Client: The target is a winged helix-turn-helix domain-containing protein from Balneolaceae.

Target sequence: MNSSKKKIQIKQVLDELKQEPATSMMLSIRTGILRCNCTRYLNKLEGQGRVTVTKEDKCAVTGYTAKYYSAKPEHFPPETQSNLFGPQRCQV

Starting antibody Fv, numbered sequentially along each chain: VH: QVQLQQSGAELARPGASVKLSCKASGYTSYTNYINWVKQRTGQGLEWIGEINTNTGVTYYNEKFKGKATLTADKSSSTAYMQLSSLTSEDSAVYFCTRYVYLNNSDGGQVNYWGQGTLVTVSA VL: QAVVTQESALTTSPGETVTLTCRSSTGAITSDDDVNWVQEKPDHLFTGLIGGISYRVPGVPARFSGSLIGDKAALTITGAQTEDEAIYFCALSGIDYAVFGGGTKLTVL

Modelled complex:
């Protein structure tokens, strides 16, 4: 997959997550992007701090428990502390 | 063939607001993003922001947050940019551009440009 | 934010090969980056040439090609023509930003 096609698919995923939280399968259904690619894009976006996991709950599509991702600013955990080793990540 | 038709020149006073339009016509089966670009006299291009005309999701250059507001009307295929609290620094030609991302084996993209809208801010 | 640098001016002759470059202040431009090349002719006539490092827009003459050369993006015109006299901009973009270079004025004598 070339850079331009990958770029547009990541933008489509990010656009969806700015509107409402979703699982990787929900994103796949809404965008038409293969679920495996949605998972790769979510990992990249989460590593960049552009999306966050808001909850783990039953997926509306599969019925199985899955992570819900969001790009809405109000869903990100507030920075509650800063330390000499960098920003707090993945804390409960 | 995709065409972008921009609204006509604007003359405004400092402190006013103007709303520019960019109407897209032609083939619409592609993902549609409208970008706005500022060109001041002498050359140089500044990216202002981008709007997804299907979802309304926007991205802004930090420099233009609070200055520019991007909106779109999907039913008329028209994107808008409002410039607020105008100053002489806002005098420029403003372009809308449309990126069409082709979903084919090569993954090409095509960039279309409007004709530009001159905005003049004078006391 | 990145600063994108281009040659300010280049002069070539009909039939010659000329290469324009595009450099990012934040590091090397790689195949993971998205670089677009746009031609500006008089009266604000902008035409997209290359969409994503090397993809030539349909209808653009085959003499235009995009590539990576070292840590820069490049636009090469193989066999320049007098009608290629114009200003050429590169734009470096990601999923939520774009930065234009200063533009290269190409003169064809």
């Amino acid at each position: 997959m070339n850079s331009s096609k990958k770029k547009i698919q990541i933008k489509q995923v990010l656009d969806e997550l700015k509107q409402e939280p979703a699982t990787s399968m929900m994103l796949s259904i809404r965008t038409g992007i293969l679920r495996c690619n949605c998972t790769r894009y979510l990992n990249k976006l989460e590593g960049q701090g552009r999306v966050t996991v808001t909850k783990e709950d039953k997926c509306a599509v599969t019925g199985y428990t899955a992570k819900y991702y969001s790009a809405k600013p109000e869903h990100f955990p507030p920075e509650t502390q800063s330390n000499l080793f960098g920003p707090q990540r993945c804390q409960v | 063939q995709v065409q972008l038709q921009q609204s006509g020149a604007e003359l405004a006073r400092p402190g006013a607001s103007v709303k520019l339009s960019c109407k897209a016509s032609g083939y619409t089966s592609y993902t549609n993003y409208i970008n706005w670009v500022k060109q001041r006299t002498g050359q140089g291009l500044e990216w202002i922001g981008e709007i997804n005309t299907n979802t309304g999701v926007t991205y802004y250059n930090e420099k233009f947050k609070g200055k520019a507001t991007l909106t779109a009307d999907k039913s008329s295929s028209t994107a808008y940019m409002q410039l607020s609290s105008l100053t002489s620094e806002d005098s420029a030609v403003y372009f809308c551009t449309r990126y069409v991302y082709l979903n084919n084996s090569d993954g090409g993209q095509v960039n279309y440009w409007g004709q530009g809208t001159l905005v003049t801010v004078s006391a | 934010q990145a600063v994108v640098t281009q040659e300010s001016a280049l002069t070539t002759s009909p039939g010659e090969t000329v290469t324009l470059t595009c450099r990012s202040s934040t590091g090397a431009i790689t195949s993971d980056d998205d670089v677009n090349w746009v031609q500006e002719k008089p009266d604000h006539l902008f035409t997209g040439l290359i969409g994503g490092i090397s993809y030539r827009v349909p209808g653009v003459p085959a003499r235009f090609s995009g590539s990576l050369i070292g840590d820069k993006a490049a636009l090469t015109i193989t066999g320049a023509q007098t009608e290629d006299e114009a200003i050429y901009f590169c734009a470096l973009s990601g999923i939520d930003y774009a930065v234009f270079g200063g533009g290269t004025k190409l003169t064809v004598l």

Consultant: All structures and binding effects here are computed predictions, not measurements.

Client: Heavy Tyr101 rests against the target's Ile8. What does Y101R do?

Consultant: It brings a predicted loss, so the starting design remains the parent. Arg101 has no reliable placement, but a positive charge probably suits this hydrophobic spot among lysines less than a ring does.

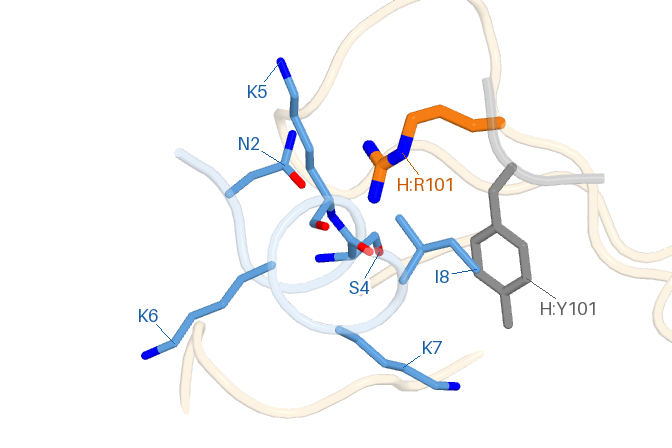
Heavy Y101R overlaid on the parent's pose near target Lys5, Lys7 and Ile8, with the old side chain gray, the new orange and target residues blue. Throughout, dashed lines are the polar contacts of just the one model drawn; the text follows the consensus of the predictions, so the two can differ.

Client: What about heavy T31Q with N103E? Thr31 only grazes target Gln12, and Asn103 grazes Lys5.

Consultant: A large predicted gain makes this the parent. The pose shifts, both new residues pack against target Ile8, and Glu103 forms a backbone hydrogen bond with Asn2. Longer side chains may cover Ile8 better, though neither swap can be credited alone.

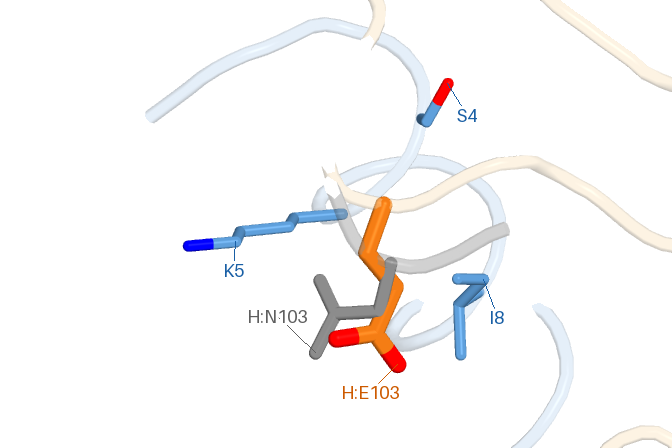
Heavy N103E near target Ser4, Lys5 and Ile8, with the old binder overlaid on the new pose.

Client: Heavy Gly107 has a backbone hydrogen bond with target Ser4. And with G107N?

Consultant: That is a predicted gain, and it carries forward. Asn107 keeps the bond and adds one to target Lys7, which also gains a backbone bond with light Asp32. The amide likely supplies an acceptor that glycine lacks.

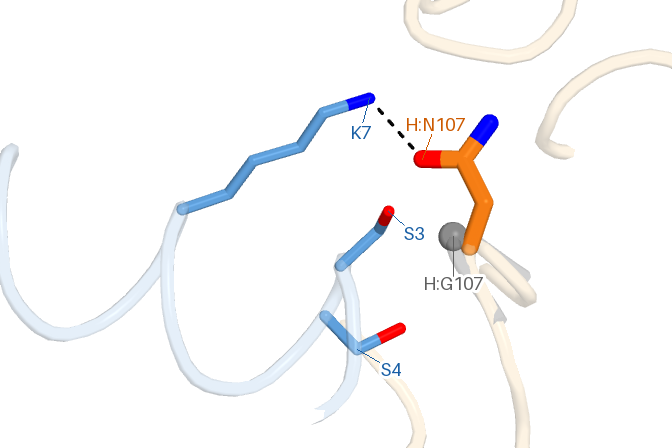
Heavy G107N beside target Ser3, Ser4 and Lys7.

Client: Take heavy T58G with light D96L. Thr58 has a backbone bond with target Lys18, and Asp96 a salt bridge with Arg50.

Consultant: The predicted loss is large. Gly58 hardly reaches Lys18, Leu96 lies against target Leu14, and heavy Tyr59 loses its hydrogen bond to Asp15. The missing charge pair or a looser heavy loop could be responsible.

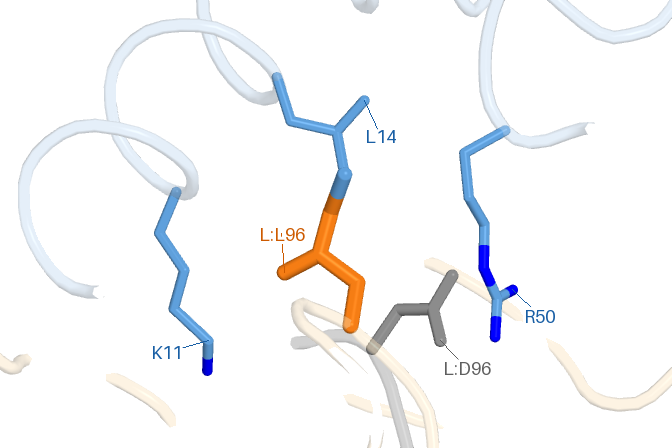
Light D96L with target Lys11, Leu14 and Arg50.

Client: How about heavy N107L with light D96E, changing the partners of target Ser4, Lys7 and Arg50?

Consultant: Also a large predicted loss. Leu107 makes only a backbone bond with target Asn2, while Glu96 leaves Arg50 to pair with Lys18 and touch Leu14. Leucine cannot replace the amide's bond, and the longer acid may fit poorly.

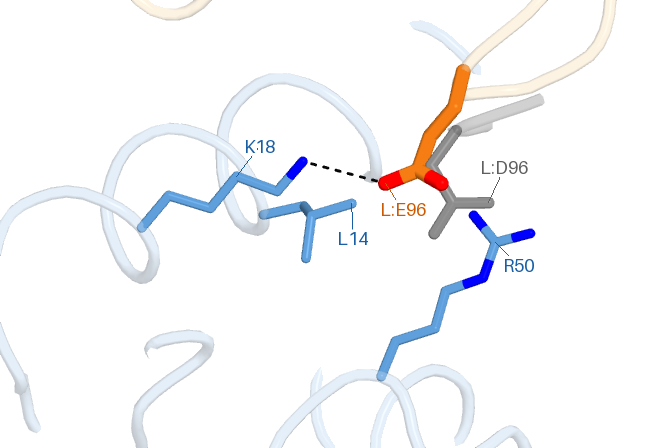
Light D96E with target Leu14, Lys18 and Arg50.

Client: Heavy Tyr30 lies against target Ile8 and Gln12, while heavy Thr53 has no lasting contact. What of Y30I with T53L?

Consultant: The pair gives a predicted gain and becomes the parent. Ile30 touches the same residues, and Leu53 still has no steady partner. Light Asp32 gains a salt bridge with target Lys7, and heavy Gly108 loses a backbone bond with Ser4. The effect may be indirect, as the swapped residues' contacts don't explain it.

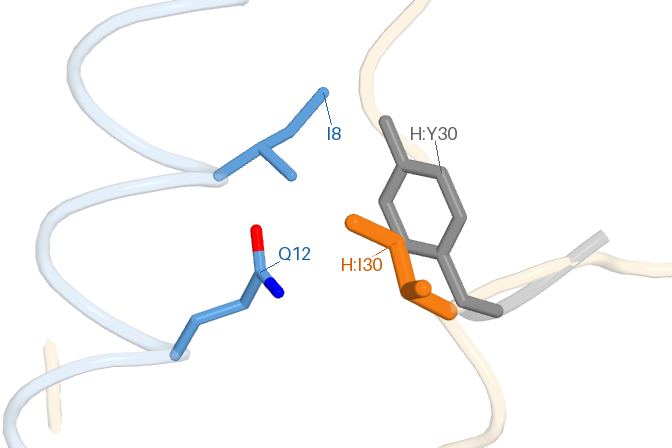
Heavy Y30I beside target Ile8 and Gln12.

Client: And light S31T with D96T? Ser31 has no steady contact, and Asp96 pairs with target Arg50.

Consultant: This variant shows a large predicted loss. Thr31 finds no partner either, and Thr96 hydrogen-bonds to Arg50. A neutral hydroxyl is probably a weak substitute for the acid, though S31T may contribute.

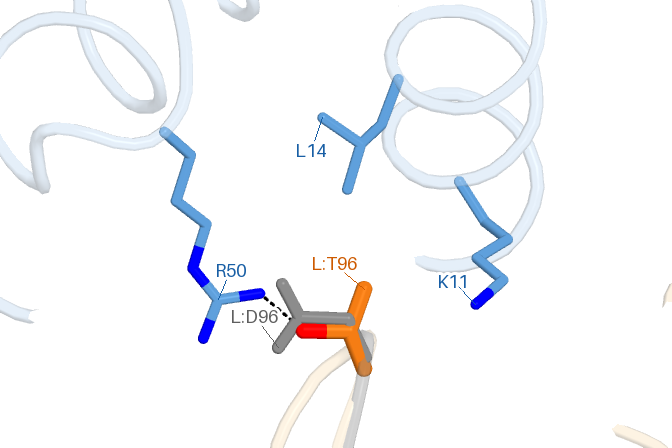
Light D96T with target Lys11, Leu14 and Arg50.

Client: Heavy Glu103 touches target Ile8 and has a backbone bond with Asn2. How does E103Y fare?

Consultant: It comes out as a large predicted loss. Tyr103 keeps both contacts and adds target Lys5, but light Asp32 loses its bond to Ser3 and its bridge to Lys7. This lysine-rich stretch may prefer a negative charge to extra ring packing.

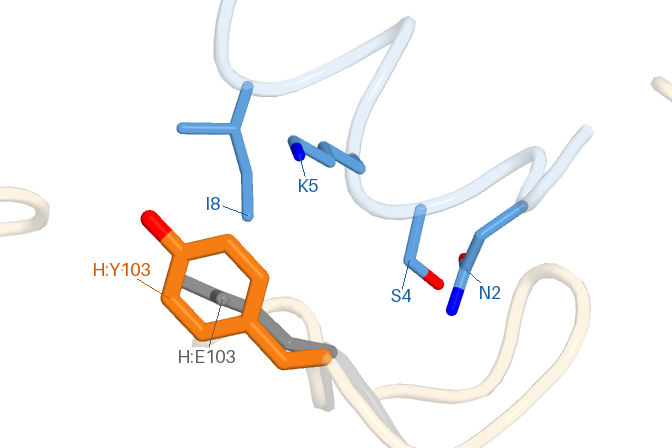
Heavy E103Y among target Asn2, Ser4, Lys5 and Ile8.

Client: Light Leu92 makes no steady target contact. What does L92Y do?

Consultant: Predicted binding is essentially unchanged, and the parent stays. Tyr92 makes none either, which likely explains the tolerance.

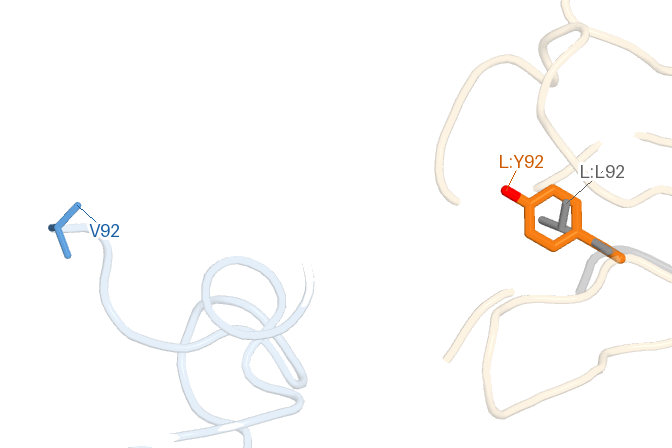
Light L92Y, shown with target Val92.

Client: Suppose that position takes L92S, while light D96Y replaces the acid facing target Arg50?

Consultant: The result is a predicted loss. Ser92 has no steady contact. Tyr96 packs against target Leu14 and Arg50 and hydrogen-bonds to Gln48 and Arg50. These contacts may only partly replace the salt bridge, although Ser92 could also matter.

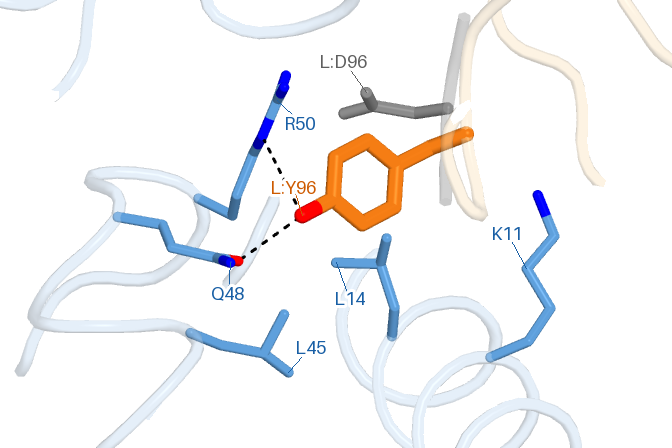
Light D96Y with target Leu14, Gln48 and Arg50.

Client: Consider heavy V57S with light Y97L. Val57 sits against target Asp15, Lys18 and Gln19, and Tyr97 against target Val92.

Consultant: Together they give a large predicted loss. The pose is too uncertain to assign new contacts. Both side chains shrink, so reduced packing is a plausible but unconfirmed cause.

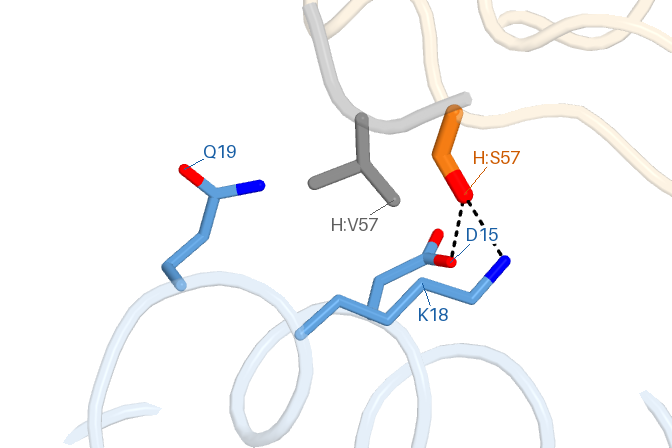
Heavy V57S with target Asp15, Lys18 and Gln19.

Client: Heavy Tyr59 spans target Lys11, Leu14 and Lys18 and hydrogen-bonds to Asp15. What happens with Y59N?

Consultant: A large predicted loss follows. Asn59 manages only a hydrogen bond to Lys18, and heavy Glu103 slips off target Ile8. A short amide apparently cannot both cover the helix and reach Asp15.

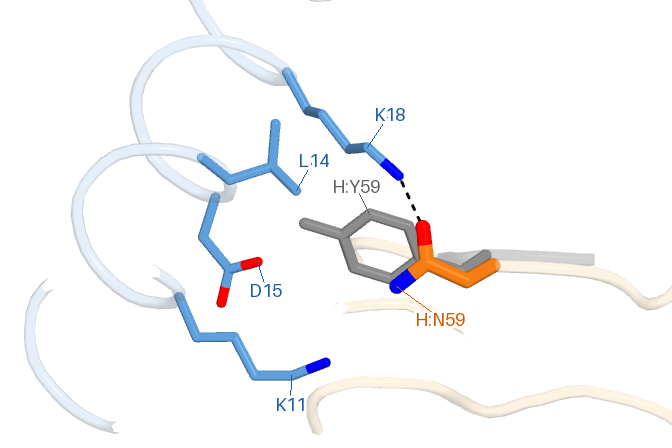
Heavy Y59N with target Lys11, Leu14, Asp15 and Lys18.

Client: And heavy S105K, where serine has a backbone bond with target Ser4?

Consultant: No real change is predicted, so the parent stands. Lys105 keeps that bond, which probably depends little on the side chain. Heavy Asp106 and Asn107 gain contacts at the target's N-terminus, perhaps offsetting those that light Asp32 loses with Ser3 and Lys7.

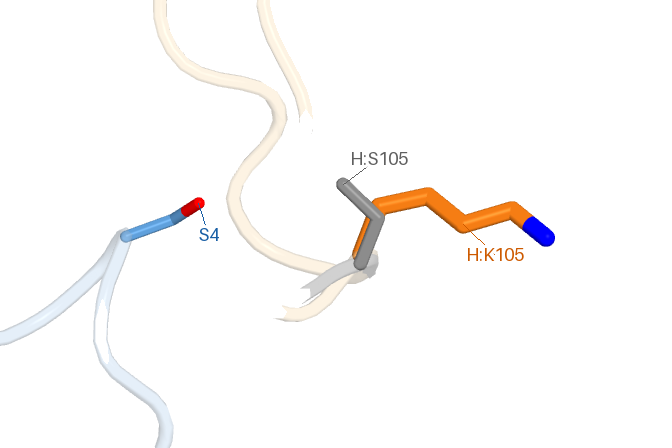
Heavy S105K beside target Ser4.

Client: Heavy Tyr33 and Tyr59 both touch target Lys11 and hydrogen-bond to Asp15. What about Y33W with Y59F?

Consultant: The predicted loss is large, and no dependable pose emerges. Both swaps remove a hydroxyl, so Asp15 may lose partners, although tryptophan's bulk could also interfere.

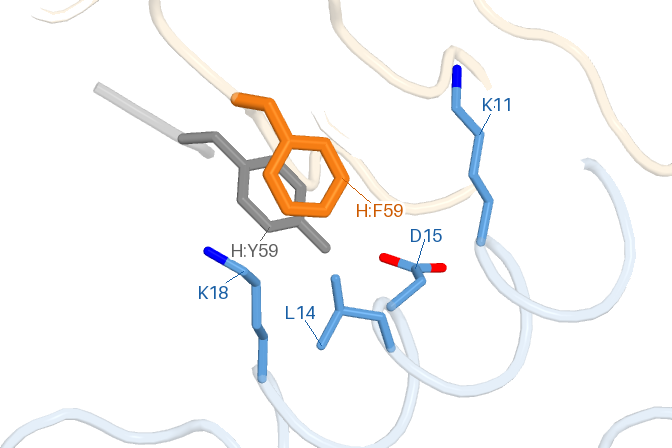
Heavy Y59F with target Lys11, Leu14, Asp15 and Lys18.

Client: Take heavy Y101I with N107A. Tyr101 covers target Lys7 and Ile8, and Asn107 bonds with Ser4 and Lys7.

Consultant: This brings a large predicted loss. In a shifted pose, Ile101 touches only Ile8, Ala107 has just a backbone bond with target Asn2, and heavy Val57 leaves Lys18 and Gln19. Both positions let go of Lys7, which may unsettle the wider interface.

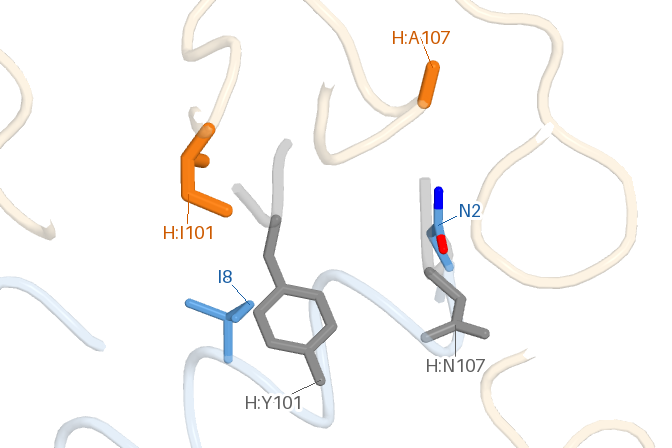
Heavy Y101I and N107A near target Asn2 and Ile8, with the old binder overlaid on the new pose.

Client: What of heavy G108V with light Y97N? Gly108 brushes target Ser4, and Tyr97 rests on target Val92.

Consultant: They produce a large predicted loss. Val108 has no steady contact, and Asn97 only skims target Arg50. The pose moves, and heavy Asn52 loses its bond to Asp15. Valine may strain the loop, or the missing ring may cost packing.

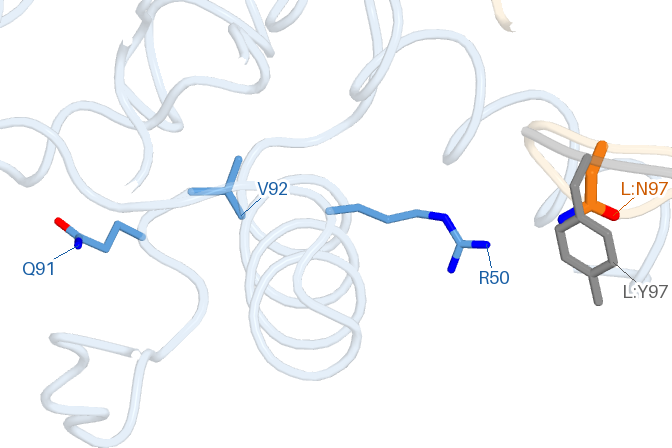
Light Y97N with target Arg50, Gln91 and Val92.

Client: Which design is best overall?

Consultant: The parent carrying heavy Y30I, T31Q, T53L, N103E and G107N, a large predicted gain over the start, with a confidently modelled interface.

Its sequence: VH: QVQLQQSGAELARPGASVKLSCKASGYTSIQNYINWVKQRTGQGLEWIGEINLNTGVTYYNEKFKGKATLTADKSSSTAYMQLSSLTSEDSAVYFCTRYVYLENSDNGQVNYWGQGTLVTVSA VL: QAVVTQESALTTSPGETVTLTCRSSTGAITSDDDVNWVQEKPDHLFTGLIGGISYRVPGVPARFSGSLIGDKAALTITGAQTEDEAIYFCALSGIDYAVFGGGTKLTVL

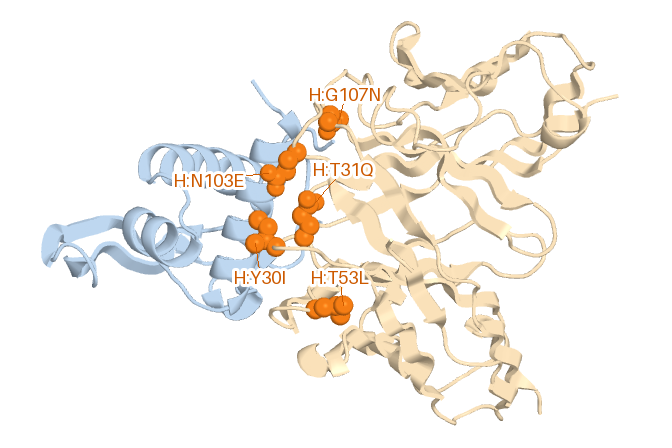
The whole final complex, with the target pale blue, the binder pale orange and side chains that differ from the start as orange spheres.

Client: So what does this target want from a binder?

Consultant: The predictions favor packing along its helix, with well-placed polar partners. Heavy Ile30, Gln31, Tyr101 and Glu103 surround target Ile8. Heavy Tyr33, Asn52 and Tyr59 hydrogen-bond to Asp15, while heavy Val57 and light Ile95 add hydrophobic cover. Acids meet the target's positive charges: light Asp32 and Asp34 at Lys7, heavy Glu50 at Lys11 and light Asp96 at Arg50. The heavy CDR3 loop holds the target's N-terminus through backbone bonds.

Single swaps most directly support tyrosine at heavy 59 and 101, glutamate at heavy 103 and asparagine at heavy 107. Light 92 and heavy 105 each tolerate the single swap tried. The predictions argue against a positive charge at heavy 101, a ring at heavy 103 and a short amide at heavy 59. They also discourage replacing light Asp96, shrinking heavy Val57 or light Tyr97, and removing the hydroxyls facing target Asp15, though that advice rests on combined swaps.